Interviewer: What surface of the target does this binder cover?

Designer: A mostly helical face of tRNA-specific adenosine deaminase from an Omnitrophica bacterium. Helices from the two ends of the chain form a patch of leucines and phenylalanines bordered by charged side chains.

Interviewer: The target's sequence is: MGLVKKEEYFMRKALGLAQRALDEEEVPVGCVIVYKEKVIAQAYNQVERLKDCTAHAEMIALTQAESFLQSKWLKNCSVYVTIEPCLMCAVAISLCRVKEVIFGASQPKVGGFGSLVDINTLKISPRIRIKSGILEDDCRFLIQNFFKERRRK

The starting design, an 84-residue minibinder, is: QFKVDLDALSMSEKRRFLLKLFAAYVNFRLVEEYGGDEDETSSPSFQWIRRHRDKLAAAYKIYKKSPDDANVEEALRLLRSLFS

Backbone model:
Amino acid sequence: MGLVKKEEYFMRKALGLAQRALDEEEVPVGCVIVYKEKVIAQAYNQVERLKDCTAHAEMIALTQAESFLQSKWLKNCSVYVTIEPCLMCAVAISLCRVKEVIFGASQPKVGGFGSLVDINTLKISPRIRIKSGILEDDCRFLIQNFFKERRRK
Amino acid sequence: QFKVDLDALSMSEKRRFLLKLFAAYVNFRLVEEYGGDEDETSSPSFQWIRRHRDKLAAAYKIYKKSPDDANVEEALRLLRSLFS
Repeated sequence: MGLVKKEEYFMRKALGLAQRALDEEEVPVGCVIVYKEKVIAQAYNQVERLKDCTAHAEMIALTQAESFLQSKWLKNCSVYVTIEPCLMCAVAISLCRVKEVIFGASQPKVGGFGSLVDINTLKISPRIRIKSGILEDDCRFLIQNFFKERRRK
Repeated sequence: QFKVDLDALSMSEKRRFLLKLFAAYVNFRLVEEYGGDEDETSSPSFQWIRRHRDKLAAAYKIYKKSPDDANVEEALRLLRSLFS
């Protein structure tokens, strides 16, 4: 690993998943969930493929992690996601009692971990540690250019 | 390796093509810096990106500034030989 930070390594994996979403004409969001320094869930946005408006990368990854651990609780898990989770996903992450959320780019209009709202202020579960800006420019490149390309139609 | 008739693409198709290509280039750059698994680094697409990284970097720099029509065409001009 050399001088590579673990946070950047896991976010890079999430970005690879975001690329898969892009290749499938999905909003390019990727998510990995880490437990004891190992990736136990890897998902990307599949709203169009599944015809399910809630099939966000985070929602799919949470289900994978719960299945892996055989538990509804993800207390010692870290969620890495390329963009700030929306309010729906932020509530879902909070209900699973996830230890921390690490994200790349902020989502100003709908973000649930500091943009539209910080879910921690609603006190619906124990406080979640939030870290942002990990590989931010690369995460932002994908999402911004995806929406710019779509708007030109 | 990949033969594409760039002149047959609409501007929308050109943008879509470049975004996917540059997403792959960004992934390559990050894997080189932060590490990746063998199945990631051994793939033919990863190896192709590695072989052409200097041209891809130059084109990415132009596209990243602004994906307007002029920059899309200039990026494709730099990359044309890779797809002929």

How do they meet?

Designer: All structures and binding effects discussed here are computed, not measured. The binder's first helix lies across the patch, including target L22, F141 and F146. Its third helix also reaches F141, while its second helix and the preceding loop bring acidic residues to target R12 and K13.

Interviewer: What does Y34K, in the binder's first helix, do?

Designer: Predicted affinity decreases sharply. The tyrosine rests against target E8 and L135, and with lysine the binder has no reliable placement. A flexible, charged chain may be a poor replacement for the ring's broad surface.

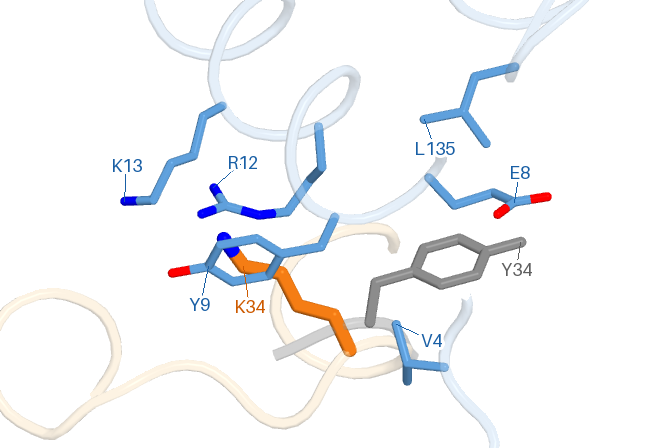
Y34K overlaid on the earlier pose, with the old side chain gray, the new one orange, and target residues including E8, R12 and L135 blue. In every panel, a dashed line is a polar contact in that particular model; the text follows the consensus of the predictions, so the two can differ.

Interviewer: And L30I, a turn back along that helix?

Designer: The modelled interaction gets much weaker. Leucine fits against target R12, L135 and D138, whereas the isoleucine design has no dependable pose. Branching next to the backbone may spoil that fit despite the identical size.

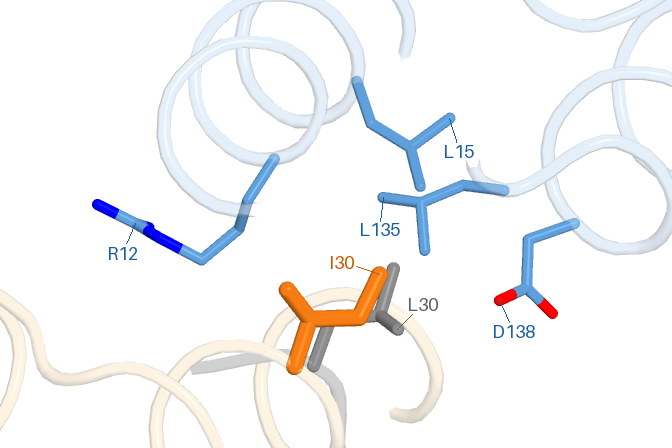
L30I beside target R12, L15, L135 and D138.

Interviewer: What about K20Q, also in the first helix?

Designer: It is far inferior by the score. Lysine touches target L22 and forms a salt bridge with E25. Glutamine leaves the binding arrangement uncertain, plausibly because a neutral amide cannot supply that charge pairing.

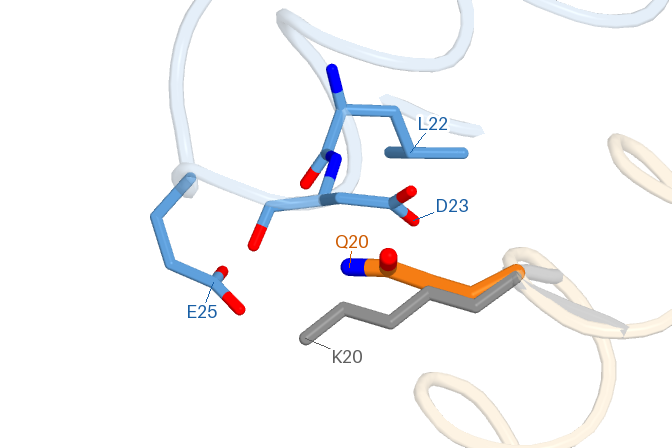
K20Q superimposed on the earlier pose, near target L22, D23 and E25.

Interviewer: How does L30K fare?

Designer: Predicted affinity increases, and this design replaces the start as the running best. Lysine gives up target L135 but still lies against R12 and D138, adding a salt bridge to D138. Its unbranched chain probably preserves useful packing while delivering a complementary charge.

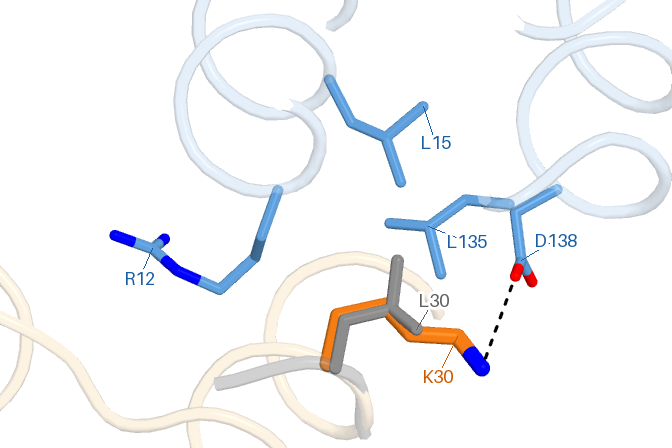
L30K among target R12, L15, L135 and D138.

Interviewer: With K30 carried forward, what follows from E40Q in the binder's second helix?

Designer: The modelled interface deteriorates severely. Glutamate forms a salt bridge with target R12, and the glutamine design cannot be placed with confidence. Since the two side chains have similar shapes, the missing charge is the likely cause.

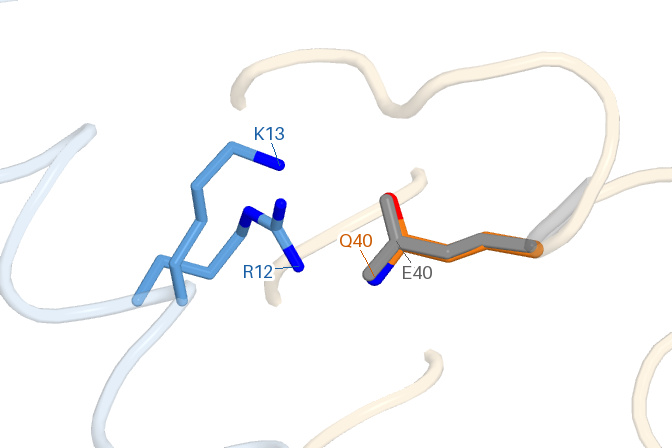
E40Q laid over the earlier pose, with target R12 and K13.

Interviewer: What does K20Q do in this new background?

Designer: Again, predicted affinity decreases greatly. Here the lysine contacts target L22 and D23 and pairs with E25, and no convincing pose emerges with glutamine. The salt bridge from binder K30 apparently cannot make up for this one.

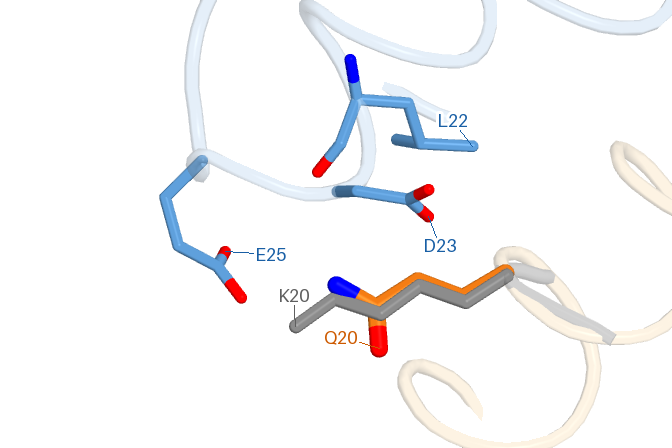
K20Q overlaid on the earlier design's pose beside target L22, D23 and E25.

Interviewer: And P67D, in the loop after the binder's third helix?

Designer: The modelled interaction gets stronger, making this the running best. Proline only grazes target N145, K148 and R152. Aspartate settles against K148 and forms salt bridges with it and R152, which suggests that this basic edge welcomes an acid. Binder Y63 also gains a hydrogen bond to target N145.

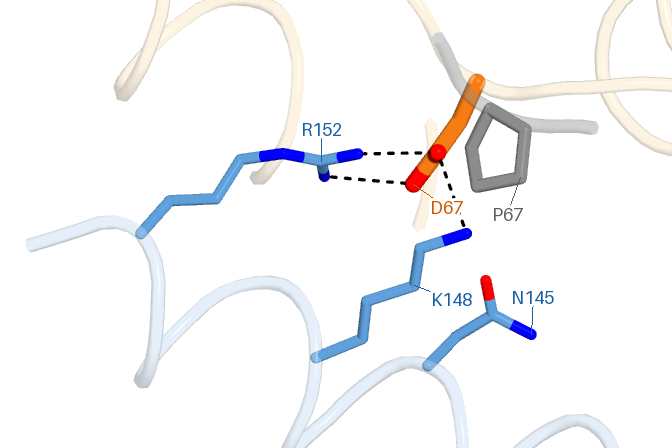
P67D with target N145, K148 and R152.

Interviewer: Keeping D67, what happens with V31N in the first helix?

Designer: That design is much inferior by the score. Valine leans on target R12, while asparagine yields no trustworthy pose. Arginine has a hydrocarbon stem as well as a charged tip, and that stem may prefer a nonpolar neighbor.

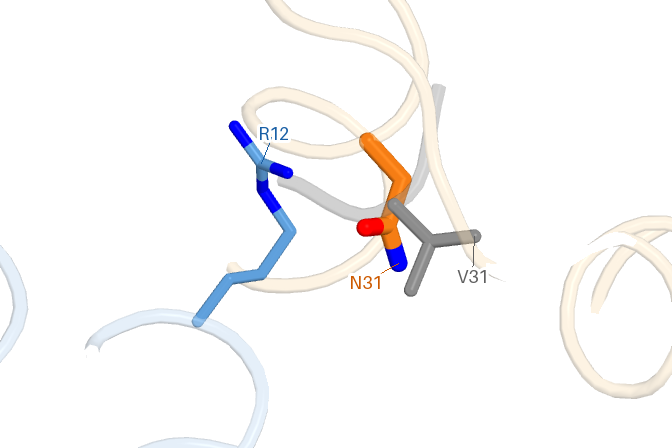
V31N next to target R12.

Interviewer: What is the effect of Y63S, in the third helix?

Designer: Predicted affinity decreases. Tyrosine lies against target F141 and hydrogen-bonds to N145, but serine makes no lasting contact with the target. It keeps a hydroxyl, yet seems too short to reach either partner.

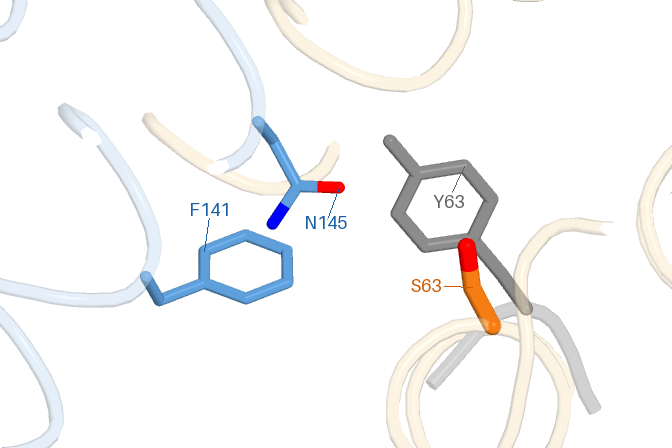
Y63S facing target F141 and N145.

Interviewer: How about V26F, in the first helix?

Designer: The modelled interface deteriorates markedly. Valine sits against target D138 and F141, and with phenylalanine the binder's position becomes uncertain. The large, rigid ring may not fit the space between the helices.

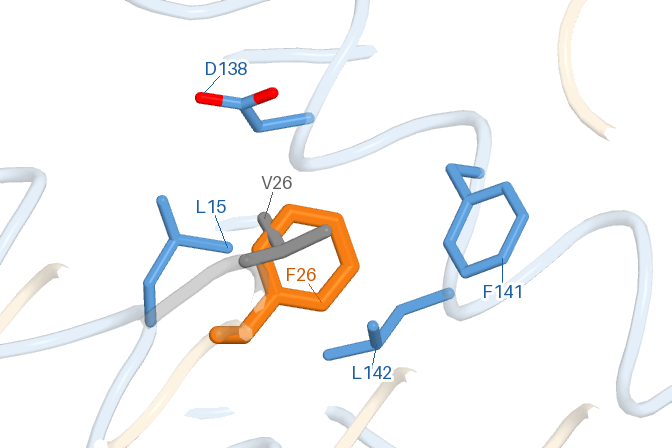
V26F near target L15, D138, F141 and L142.

Interviewer: And reversing a binder charge with K20E?

Designer: The modelled interaction gets far weaker. Lysine touches target D23 and bridges to E25, whereas glutamate gives no reliable complex. It would presumably be repelled by those acids. Together with the glutamine designs, this points to a need for positive charge here.

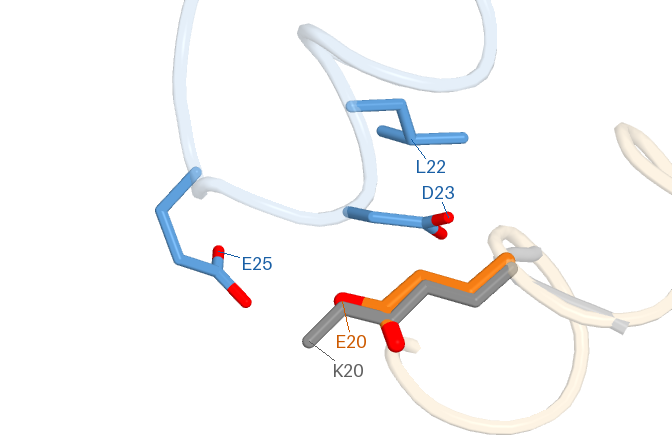
K20E placed on the earlier pose, with target L22, D23 and E25.

Interviewer: What comes of L19N, one residue earlier?

Designer: There is a large decrease in predicted affinity. Leucine nestles against target L22, F141 and N145, and the asparagine design finds no well-defined placement. Burying an amide on this largely oily patch probably costs it favorable interactions with water for little return.

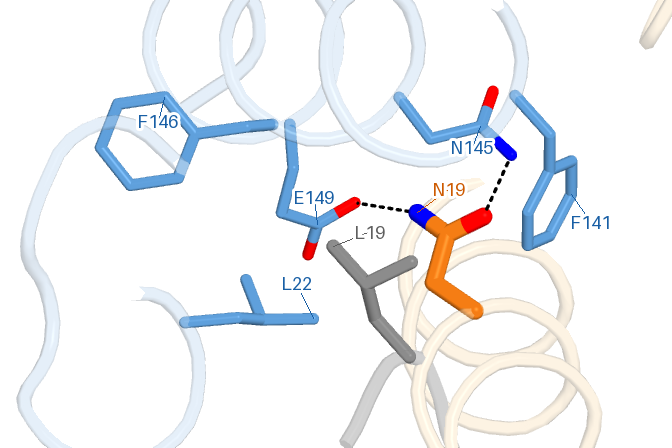
L19N amid target L22, F141, N145, F146 and E149.

Interviewer: Back at binder position 26, what does V26I do?

Designer: It is superior by the score and becomes the running best. Isoleucine touches target D138 and F141 just as valine does, so the contacts alone do not explain the gain. Its extra carbon may fill the space more snugly without the bulk of phenylalanine.

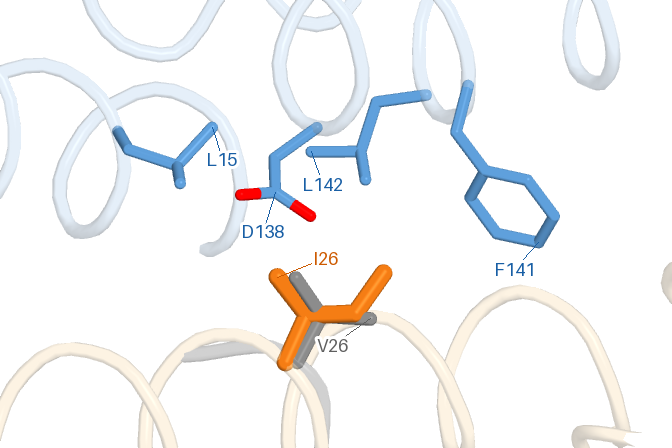
V26I beside target L15, D138, F141 and L142.

Interviewer: With I26 retained, how does A24V fare in the same helix?

Designer: The modelled interaction gets weaker. Alanine scarcely reaches target Q19, while valine rests on it. Elsewhere, binder R29 gains a salt bridge to target D138, but binder Y63 loses its hydrogen bond to target N145. The added bulk may shift the binder unfavorably.

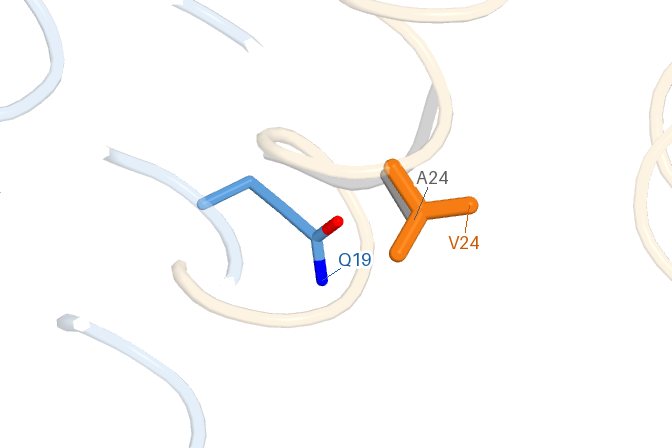
A24V alongside target Q19.

Interviewer: What about K64M, in the third helix?

Designer: Predicted affinity decreases steeply. Both side chains lie against target F141, so the local contact offers little explanation. Farther away, binder R15 loses its packing with target E149, and binder K20 with target D23, hinting at a change in how the binder sits.

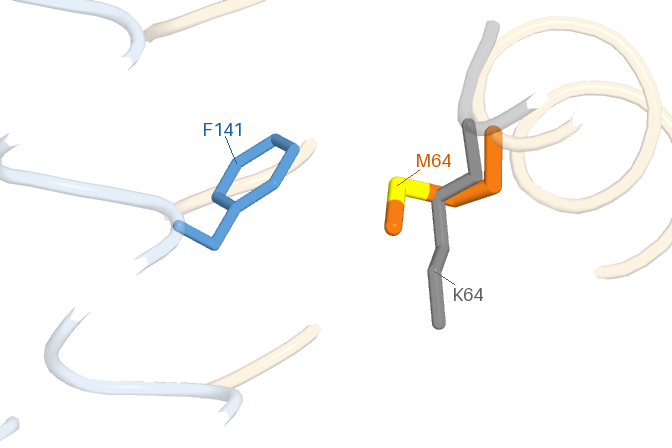
K64M next to target F141.

Interviewer: And Y60L, a turn earlier in that helix?

Designer: The modelled interface improves, and this is now the running best. Leucine keeps the tyrosine's contact with target F141, while binder K30 loses its packing against target D138 but retains the salt bridge. Those contacts do not account for the improvement, though a smaller nonpolar side chain may suit F141 better.

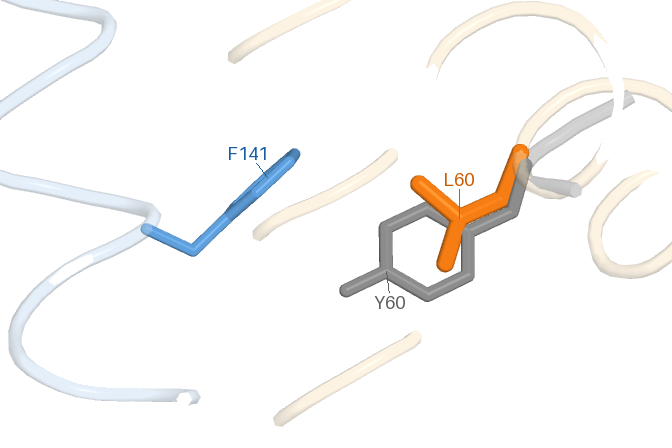
Y60L beside target F141.

Interviewer: On the design carrying L60, what does the first-helix substitution Y34A do?

Designer: It is inferior by the score. Alanine touches target R12 in place of the tyrosine's E8 and L135. Binder K30 regains packing on target D138, but target R12 loses its contact with binder V31 and its hydrogen bond to the backbone of binder G35. As with Y34K, removing the ring seems to unsettle this end of the helix.

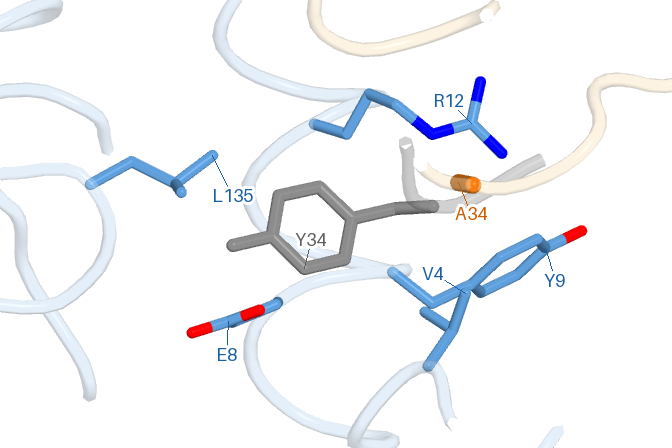
Y34A with target E8, Y9, R12 and L135.

Interviewer: How does L19Y turn out, in that same helix?

Designer: The modelled interface deteriorates greatly. Tyrosine keeps leucine's contacts with target L22, F141, N145 and F146, adds L142 and E149, and hydrogen-bonds to the L142 backbone. Binder Y34 gains contacts too. However, target E149 loses its hydrogen bond from binder S12 and its packing and salt bridge with binder R16. The larger ring may displace interactions worth more than those it adds.

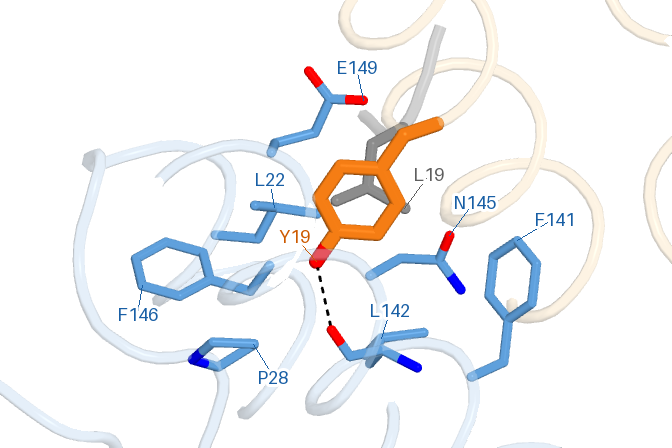
L19Y among target L22, F141, L142, N145, F146 and E149.

Interviewer: And I26R, farther along it?

Designer: The modelled interaction gets much weaker. Arginine retains isoleucine's contacts with target D138 and F141 and adds a salt bridge to D138, and binder A24 and K30 gain contacts as well. Yet binder R16 loses its bridges to target E25 and E149, and binder L19 leaves target F146. Like phenylalanine, arginine may be too large here to let the helix sit properly.

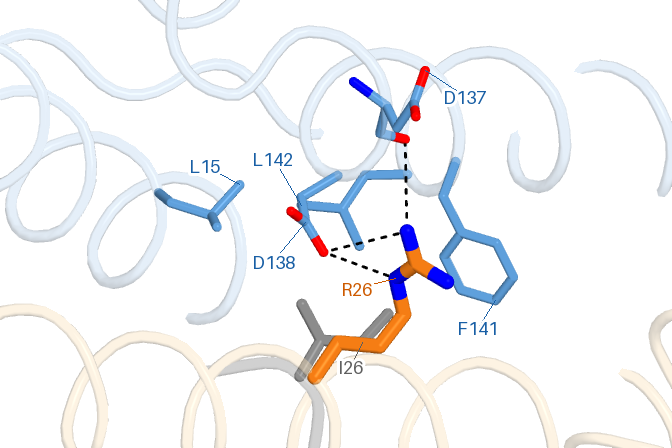
I26R near target D137, D138, F141 and L142.

Interviewer: Which design is best overall?

Designer: The one combining L30K, P67D, V26I and Y60L. It is far superior to the start by the score, and its interface is predicted with confidence.

Its sequence is: QFKVDLDALSMSEKRRFLLKLFAAYINFRKVEEYGGDEDETSSPSFQWIRRHRDKLAAALKIYKKSDDDANVEEALRLLRSLFS

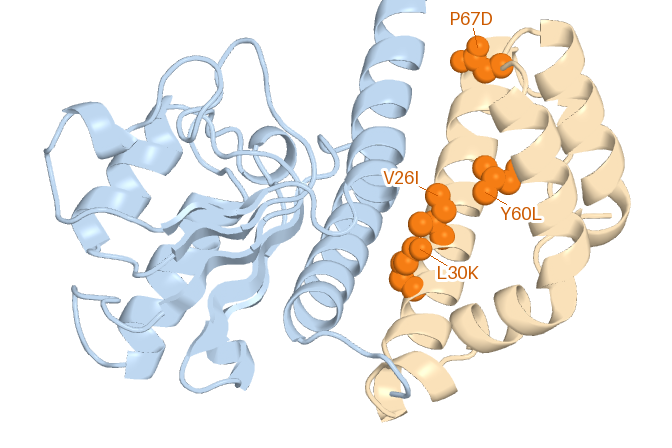
The whole final complex, with the target pale blue, the binder pale orange, and side chains that differ from the start as orange spheres.

Interviewer: What does this target want from a binder?

Designer: Around target F141, the predictions favor closely fitted nonpolar side chains: leucine at binder positions 19 and 60, and isoleucine at 26. Binder F22, Y63 and K64 also surround that ring, with tyrosine preferred to serine at 63 and lysine to methionine at 64. Toward the end of the first helix, they favor valine at 31 against target R12 and tyrosine at 34 against target E8 and L135.

At the rim, they favor complementary charges: lysines at binder positions 20 and 30 for target E25 and D138, glutamate at 40 for target R12, and aspartate at 67 for target K148 and R152.

They argue against neutralizing binder positions 20 or 40, reversing the charge at 20, placing amides at 19 or 31, using isoleucine at 30, or putting oversized residues at 19, 24 or 26. New contacts can accompany lower predicted affinity when existing ones are lost, particularly those with target E149, so a substitution is best judged across the whole interface.